# Minibinder edits against a Lecanorineae MIT domain-containing protein

Target sequence: MASLIYDSRKEILSEALHKAENAVFFDDRGNYADAIRAYGSSCALLGQVMRTTLKSVDRATVETIRTSYIKRIYELQGSLGPMSPRF

Starting binder, 93 residues: EEEERRERERKRRIKRKFRRVRRLIKELKKDLKKKKKKKNKKVEKKMKQIHSMIIELYKDFVKLDDDDDGLSELLQVVVEFIIIREKFRKLKQ

In silico complex, binder last:
């Protein structure tokens, strides 16, 4: 149980950034389905971080990070949707 | 007291890593402004290096007992990296 009660936001944020690393890996390789899933997992964890006790500036920064990943999810979904190649 | 000294040393090491990461991001920004498509592999390697350093820096930061200022600085570095990664992705199109 060491440090987890006070530092749980750090642990959750660490996991969120690790999920984002995986998402970027999939994104770079063109595996958009797995990238979307990993970005989504990161966003869920970032949402948890935003609900913890944070300074206003830190909460805003986490929101900026989360918004950037959500934007990327939309971009990747657009790449997979009706704009897919070949009729 | 010994514990306090170890904590100060961990904070110093983390601060040095922050400065190094910020310097690398600044260099990457310069490389991207040159708009040289033939340097895409070099830029990609630098981004992977910076990404790994941010992950390691973050693992070190988790071990600190309490450092709200360090959290703010780490989050800012992550945002800066996201922005530059978006710029690189658009240049590759």
């Amino acid at each position: 149980m060491a440090s987890l009660i006070y530092d749980s936001r750090k642990e959750i944020l660490s996991e969120a950034l690790h999920k984002a690393e995986n998402a970027v890996f999939f994104d770079d390789r063109g595996n958009y389905a797995d990238a979307i899933r990993a970005y989504g997992s990161s966003c869920a964890l970032l949402g948890q971080v935003m609900r913890t006790t944070l300074k206003s500036v830190d909460r805003a920064t986490v929101e900026t990070i989360r918004t950037s990943y959500i934007k990327r999810i939309y971009e990747l979904q657009g790449s997979l949707g009706p704009m897919s190649p070949r009729f | 007291e010994e514990e306090e000294r170890r904590e100060r040393e961990r904070k110093r090491r983390i601060k040095r890593k922050f400065r190094r990461v910020r310097r690398l991001i600044k260099e990457l920004k310069k490389d991207l402004k040159k708009k040289k498509k033939k340097k895409n592999k070099k830029v990609e390697k630098k981004m992977k290096q910076i990404h790994s350093m941010i992950i390691e820096l973050y693992k070190d930061f988790v071990k600190l007992d309490d450092d709200d200022d360090g959290l703010s600085e780490l989050l800012q570095v992550v945002v800066e990296f996201i922005i530059i990664r978006e710029k690189f992705r658009k240049l590759k199109q």

All structures and effects on binding described here were computed, not measured.

## I55L/V62Y

In the binder's second helix, I55 rested against target E21 and V62 against target K10. There was reason to expect that I55L/V62Y made binding neither stronger nor weaker, and the starting design remained the reference. L55 kept the E21 contact, while Y62 kept K10 and added packing and a hydrogen bond with target E11. Both positions apparently tolerated these replacements.

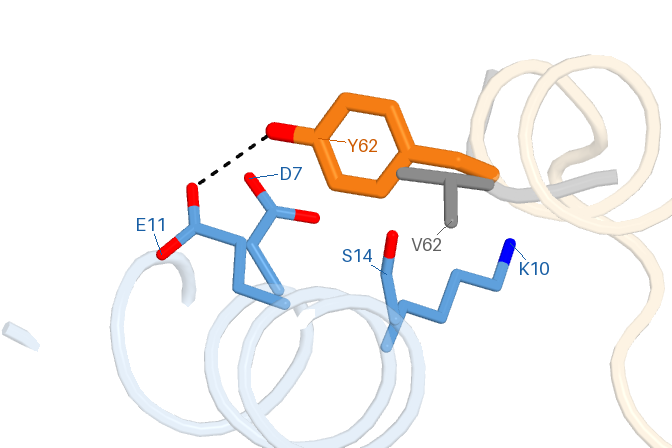
V62Y beside target D7, K10, E11 and S14, with the old side chain gray, the new one orange and target residues blue. These views use one predicted model apiece and draw its polar contacts as dashes; some don't hold up in repeat predictions, and the text doesn't count them.

## R12K/D67S

Neither R12, in the binder's first helix, nor D67, in the loop between its second and third, had a lasting target contact. Bearing R12K/D67S, the binder was predicted to bind with about unchanged strength, so the reference stayed. S67 grazed target K10, and binder D69 lost its salt bridge to target K55, which suggested that this bridge was dispensable.

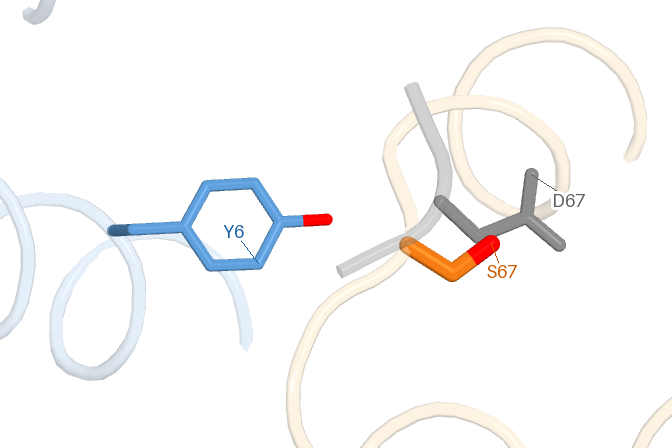
D67S with target Y6.

## H51R/V78T

Binder H51, in the second helix, lay against target E21, and V78, in the third, against target L17 and I65. The prediction made H51R/V78T a winner for binding, and it became the reference. R51 formed a salt bridge with E21, as did binder R85, while T78 kept only the I65 contact. Arginine's long, positively charged side chain plausibly suited the glutamate better than histidine did, though neither edit was tested alone.

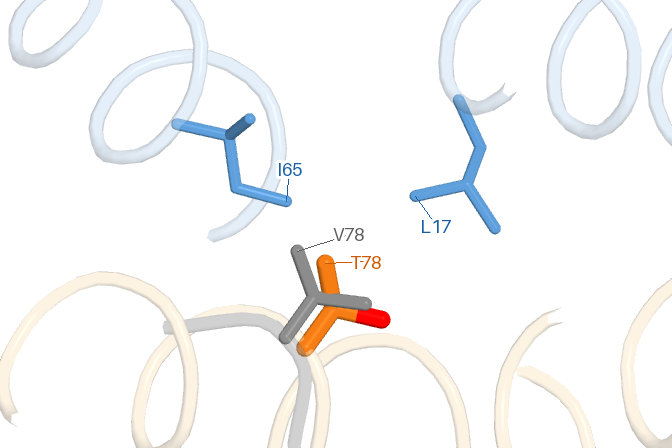
V78T with target L17 and I65.

## F61K/R85A

Binder F61, late in the second helix, held target K10 through packing and a backbone hydrogen bond. R85, in the third helix, paired with target E21 and leaned on V24. F61K/R85A disfavored predicted binding and was dropped. Neither new residue kept a steady contact, the binder shifted, and its R51 also lost E21. A new salt bridge from binder K92 to target D28 apparently did not compensate.

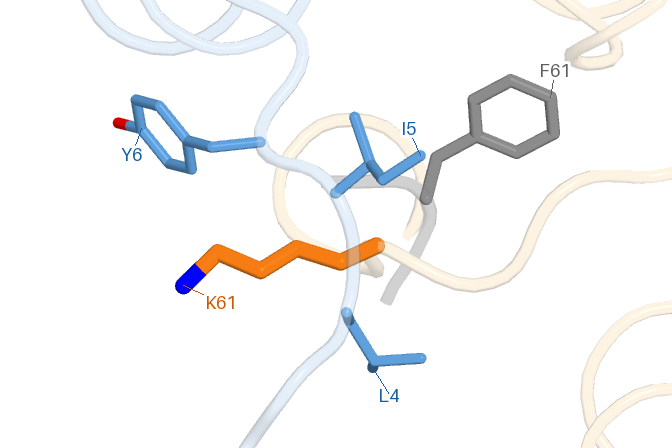
F61K with target L4, I5 and Y6, the old binder overlaid on the new pose.

## F61R/D65S

This candidate changed binder F61, which lay on target K10, and loop residue D65, which brushed the same lysine. In the model, F61R/D65S looked like a worse binder than the reference and was set aside. The pose moved, R61 only skimmed target I5, and S65 made no lasting contact. Binder V62 and L64 also let go of K10. Adding a positive charge and removing a negative one probably suited this lysine poorly.

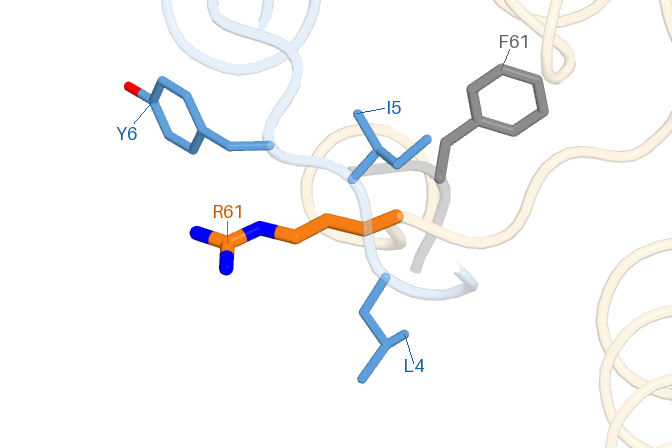
F61R with target L4, I5 and Y6, the old binder overlaid on the new pose.

## L71R/V79L

In the binder's third helix, L71 lightly touched target L13, L54 and D58, and V79 sat on target I65. There was reason to expect that L71R/V79L made binding much weaker, and it was not kept. R71 came close to target R9, a likely source of repulsion. L79 spread across target T61, V62 and I65, but binder T78 lost I65, so the larger side chain may have disturbed the fit.

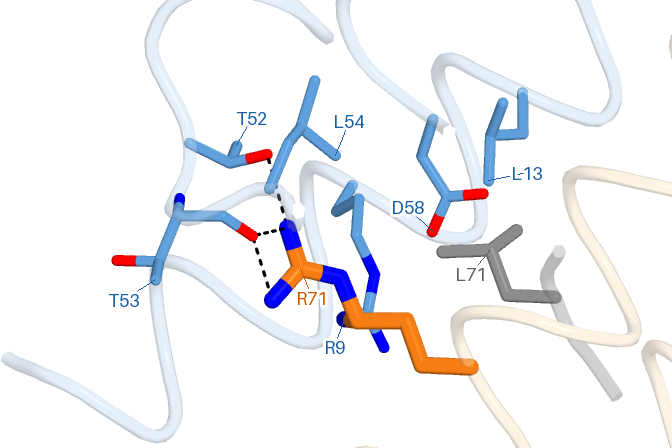
L71R with target R9, L13, T52, T53, L54 and D58.

## I55K/Y58F

Binder I55 now only brushed target L17 and E21, while Y58, in the same helix, covered target L13, S14 and L17. Bearing I55K/Y58F, the binder was predicted to bind far less strongly, and the reference stood. K55 had no steady contact, and F58 touched the same residues as the tyrosine. These modest changes did not explain so large a drop, though the missing hydroxyl or the new charge could have mattered.

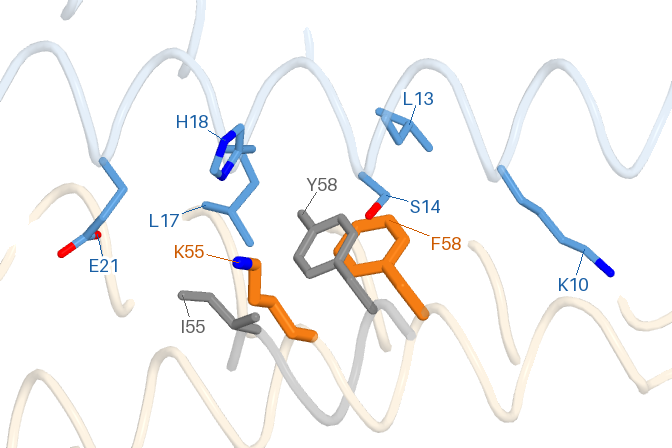
Y58F and I55K with target K10, L13, S14, L17, H18 and E21.

## Y58H/D68T

Binder Y58 lay across target L13, S14 and L17, and loop residue D68 made glancing contact with target K55 and D58. The model marked Y58H/D68T as a heavy loser for binding, and it was discarded. T68 behaved much like the aspartate, but H58 no longer reached L13. The smaller, more polar ring probably covered this leucine-rich patch less well.

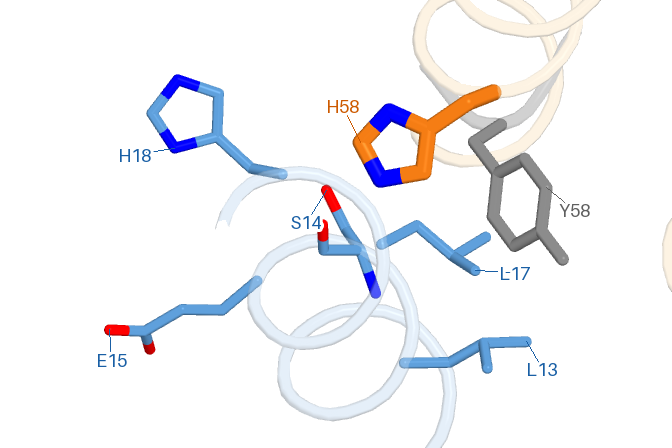
Y58H with target L13, S14, E15, L17 and H18.

## L64E/V79S

Binder loop residue L64 made a backbone hydrogen bond to target K10, and V79 rested on target I65. L64E/V79S strongly disfavored predicted binding and was not carried forward. E64 had no lasting contact, S79 only skimmed target T61 and I65, and binder T78 lost I65. Both edits replaced a hydrophobic side chain with a polar one, which may have loosened the loop and the third helix's packing.

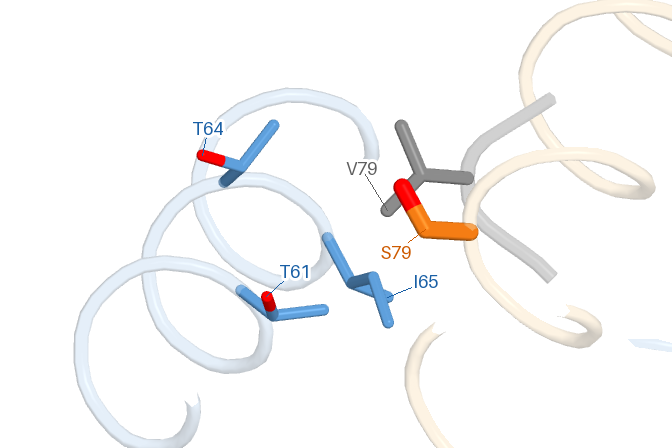
V79S with target T61, T64 and I65.

## K38S/D65E

Binder K38, in the second helix, had no steady target contact, and D65 just reached target K10. The K38S/D65E variant looked neither better nor worse in the prediction, leaving the reference in place. S38 stayed out of the interface, E65 still grazed K10, and binder D67 settled against that lysine. Keeping the negative charge may have made the loop edit easy to absorb.

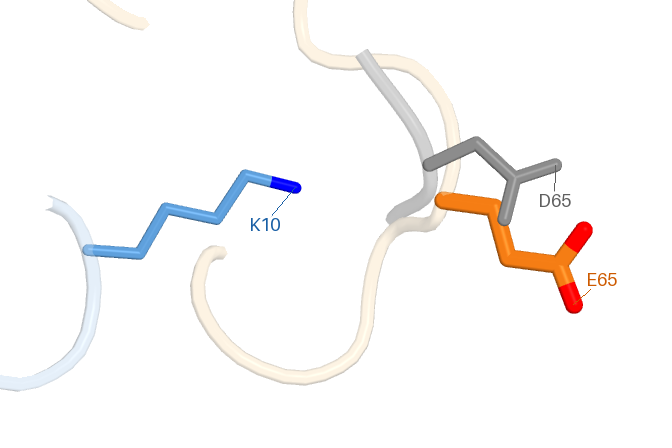
D65E with target K10.

## V79A/R85I

Both edits fell in the binder's third helix, where V79 met target I65 and R85 engaged target E21 and V24. There was reason to expect that V79A/R85I weakened binding, so the reference was retained. A79 made only faint contact with target T61 and I65, and I85 with V24. Thinner packing and the lost salt bridge likely outweighed a new hydrogen bond from binder R89 to target Y39.

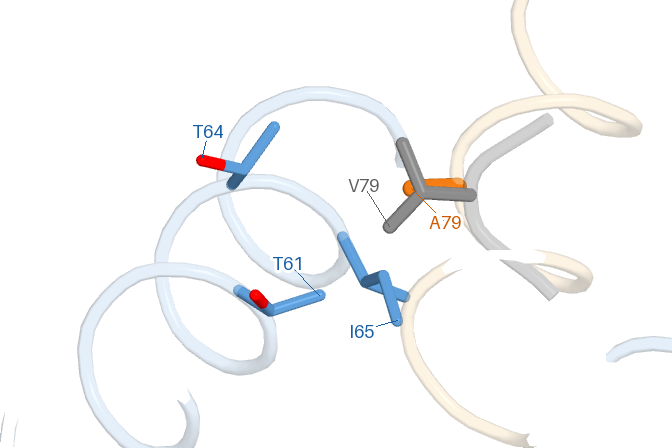
V79A with target T61, T64 and I65.

## V62A/D65I

Binder V62 lay against target K10 and E11, with binder D65 at the fringe of K10. Bearing V62A/D65I, the binder was predicted to bind much less strongly, and the candidate was dropped. A62 kept only K10, and the new isoleucine found no steady partner. Binder F61 lost its hydrogen bond to K10, and both R51 and R85 lost their bridges to target E21, suggesting that the disturbance spread along the interface.

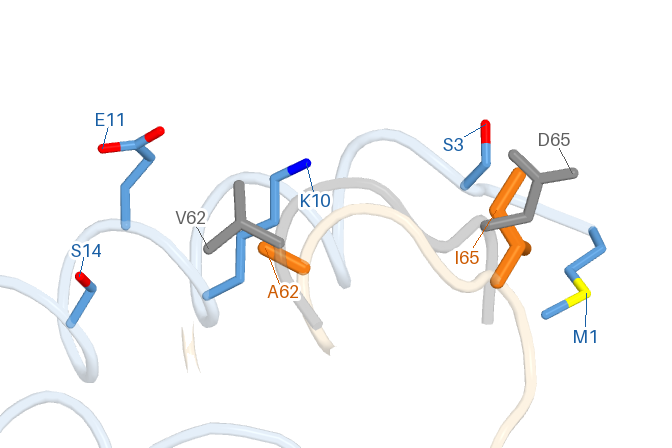
V62A and D65I with target M1, S3, K10, E11 and S14.

## I55M/F61D

Binder I55 sat at the edge of target L17 and E21, and F61 packed and hydrogen-bonded with target K10. The prediction rated I55M/F61D neutral for binding, so the reference did not change. M55 settled on target L17 and H18. D61 only brushed K10, but binder Y58 and D60 picked up contacts with it as L64 lost its bond. The phenylalanine thus seemed replaceable here, perhaps because an acid suited the nearby lysine or methionine made up the difference.

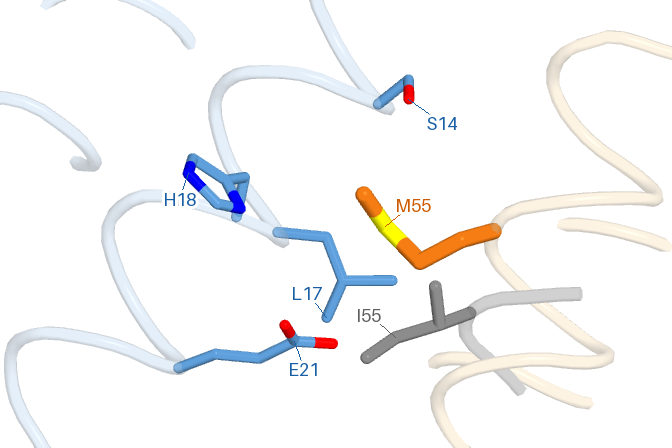
I55M with target S14, L17, H18 and E21.

## L64E/R85V

Binder L64 bonded to target K10 through its backbone, and R85 spanned target E21 and V24. L64E/R85V sharply disfavored modelled binding and was not adopted. E64 merely grazed K10, and V85 kept the V24 contact but could not form a salt bridge. Both candidates containing L64E fell steeply, hinting that leucine helped shape the loop, although each also carried another interface edit.

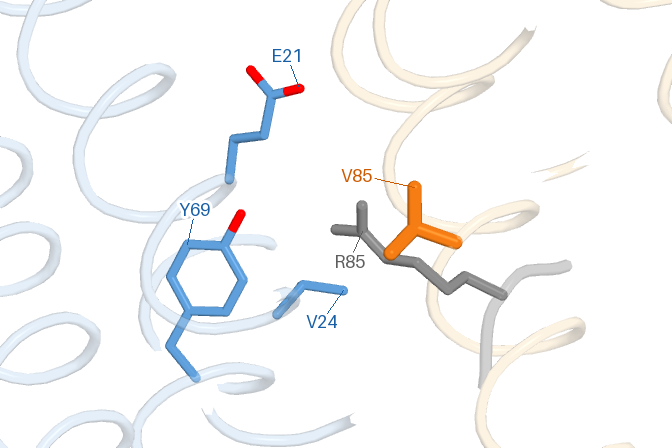
R85V with target E21, V24 and Y69.

## V62A/D65Y

Binder V62 contacted target K10 and E11, and D65 lightly touched K10. The V62A/D65Y variant looked like a worse binder than the reference in the model and was passed over. A62 instead made a backbone-to-backbone hydrogen bond with target D7, and Y65 skimmed target I5. Binder Y58 lost target L17, and L64 lost K10. Shrinking the valine or removing the acid may have let the second helix slip.

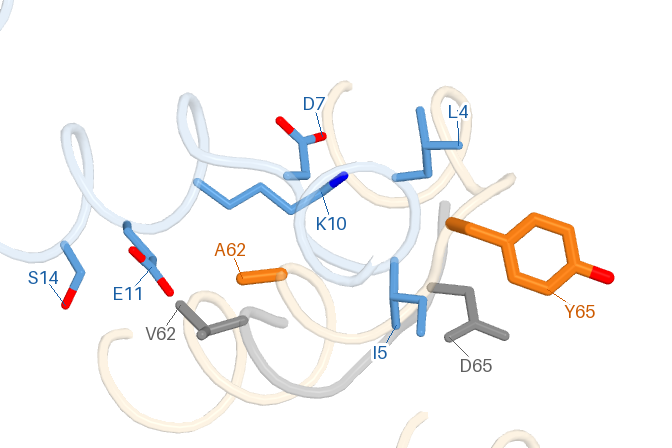
V62A and D65Y with target L4, I5, D7, K10, E11 and S14.

## F61D/R85N

This candidate replaced binder F61, on target K10, and R85, on target E21 and V24. There was reason to expect that F61D/R85N made binding weaker, and it was not kept. The pose shifted, D61 had no steady contact, and N85 retained only V24. Since F61D had been tolerated alongside I55M, losing the arginine was the likelier cause, unless methionine had masked a cost.

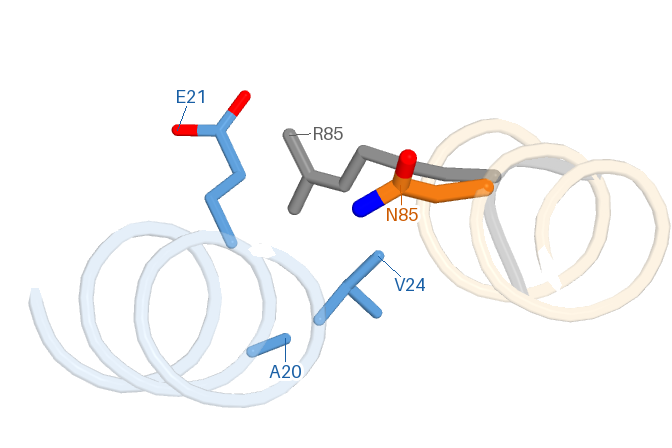
R85N with target A20, E21 and V24, the old binder overlaid on the new pose.

## V79P/E86M

In the binder's third helix, V79 sat against target I65, while E86 had no lasting contact. Bearing V79P/E86M, the binder was predicted to bind far less strongly, and the reference held. The model could not place the binder reliably, so no new contacts could be assigned. Proline lacks the backbone NH that a helix needs and probably distorted this one.

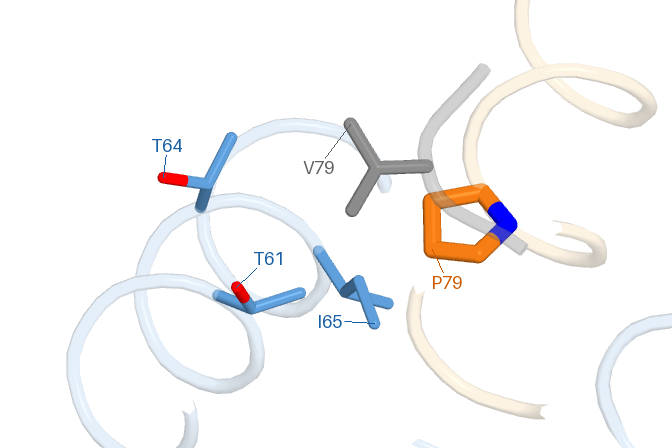
V79P with target T61, T64 and I65.

## D68W/R89W

Binder D68 brushed target K55 and D58. R89, late in the third helix, formed a salt bridge with target D27 and lay against the like-charged target R72. The model called D68W/R89W a loser for binding, and it was set aside. W68 rested on target Y6 and R9, and W89 on D27 and R72. The extra packing apparently did not repay the lost charge pairing with D27.

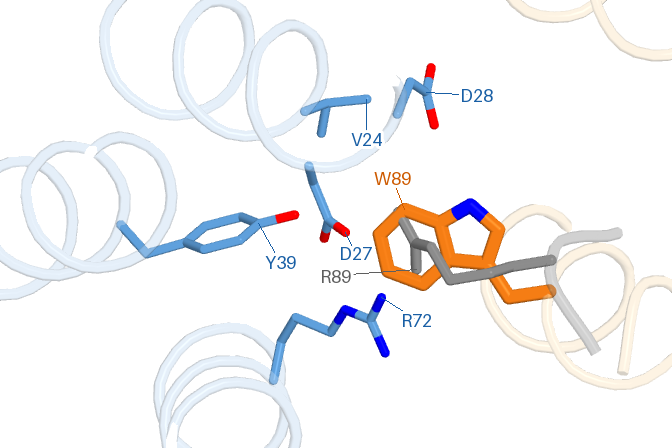
R89W with target V24, D27, D28, Y39 and R72.

## V43I/Y58W

In the binder's second helix, V43 had no steady target contact, and Y58 covered target L13, S14 and L17. V43I/Y58W favored predicted binding and became the reference. I43 stayed clear of the target, while W58 met the same residues as the tyrosine. Binder V79 gained target T61, and T78 lost target I65. The broader ring probably covered the leucines better, though an indirect effect of V43I could not be excluded.

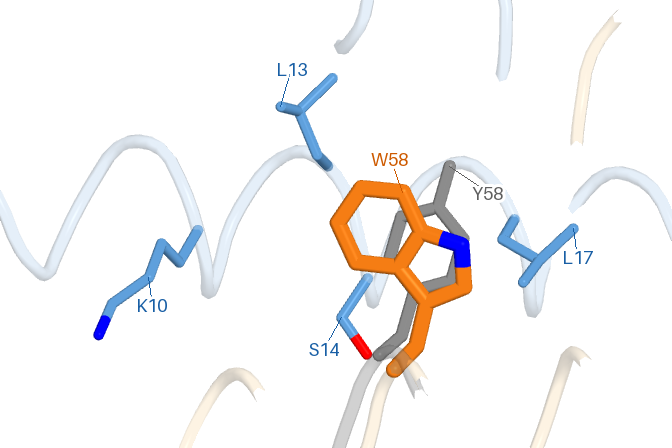
Y58W with target K10, L13, S14 and L17.

## The final design and what the target wants

The best design carried V43I/H51R/Y58W/V78T. It was predicted to bind better than the start, with a confidently modelled interface.

Final sequence: EEEERRERERKRRIKRKFRRVRRLIKELKKDLKKKKKKKNKKIEKKMKQIRSMIIELWKDFVKLDDDDDGLSELLQVTVEFIIIREKFRKLKQ

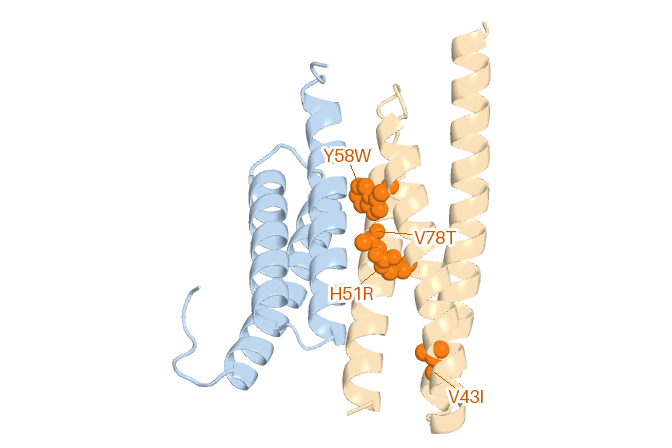
The final complex, with the target pale blue, the binder pale orange and side chains that differ from the start as orange spheres.

Because edits came in pairs, preferences at single positions remained inferences. The predictions favored a large aromatic at binder position 58, over target L13, S14 and L17, with tryptophan in the best design and phenylalanine or histidine in much poorer ones. They also favored arginines at 51 and 85, facing target E21, and at 89, facing target D27.

Along the third helix, binder L75, V79 and I82 covered the surface around target T61, V62, I65 and Y69. L75 and I82 were never varied, and every candidate that replaced V79, whether with a larger, smaller, polar or helix-breaking residue, fared worse. Near target K10, the predictions favored valine or tyrosine at binder position 62, leucine at 64 and an acid at 65.

The predictions argued against positive charges at binder positions 61 and 71, near target K10 and R9, against alanine at 62, and against giving up R85. Added contacts alone were a poor guide to predicted binding.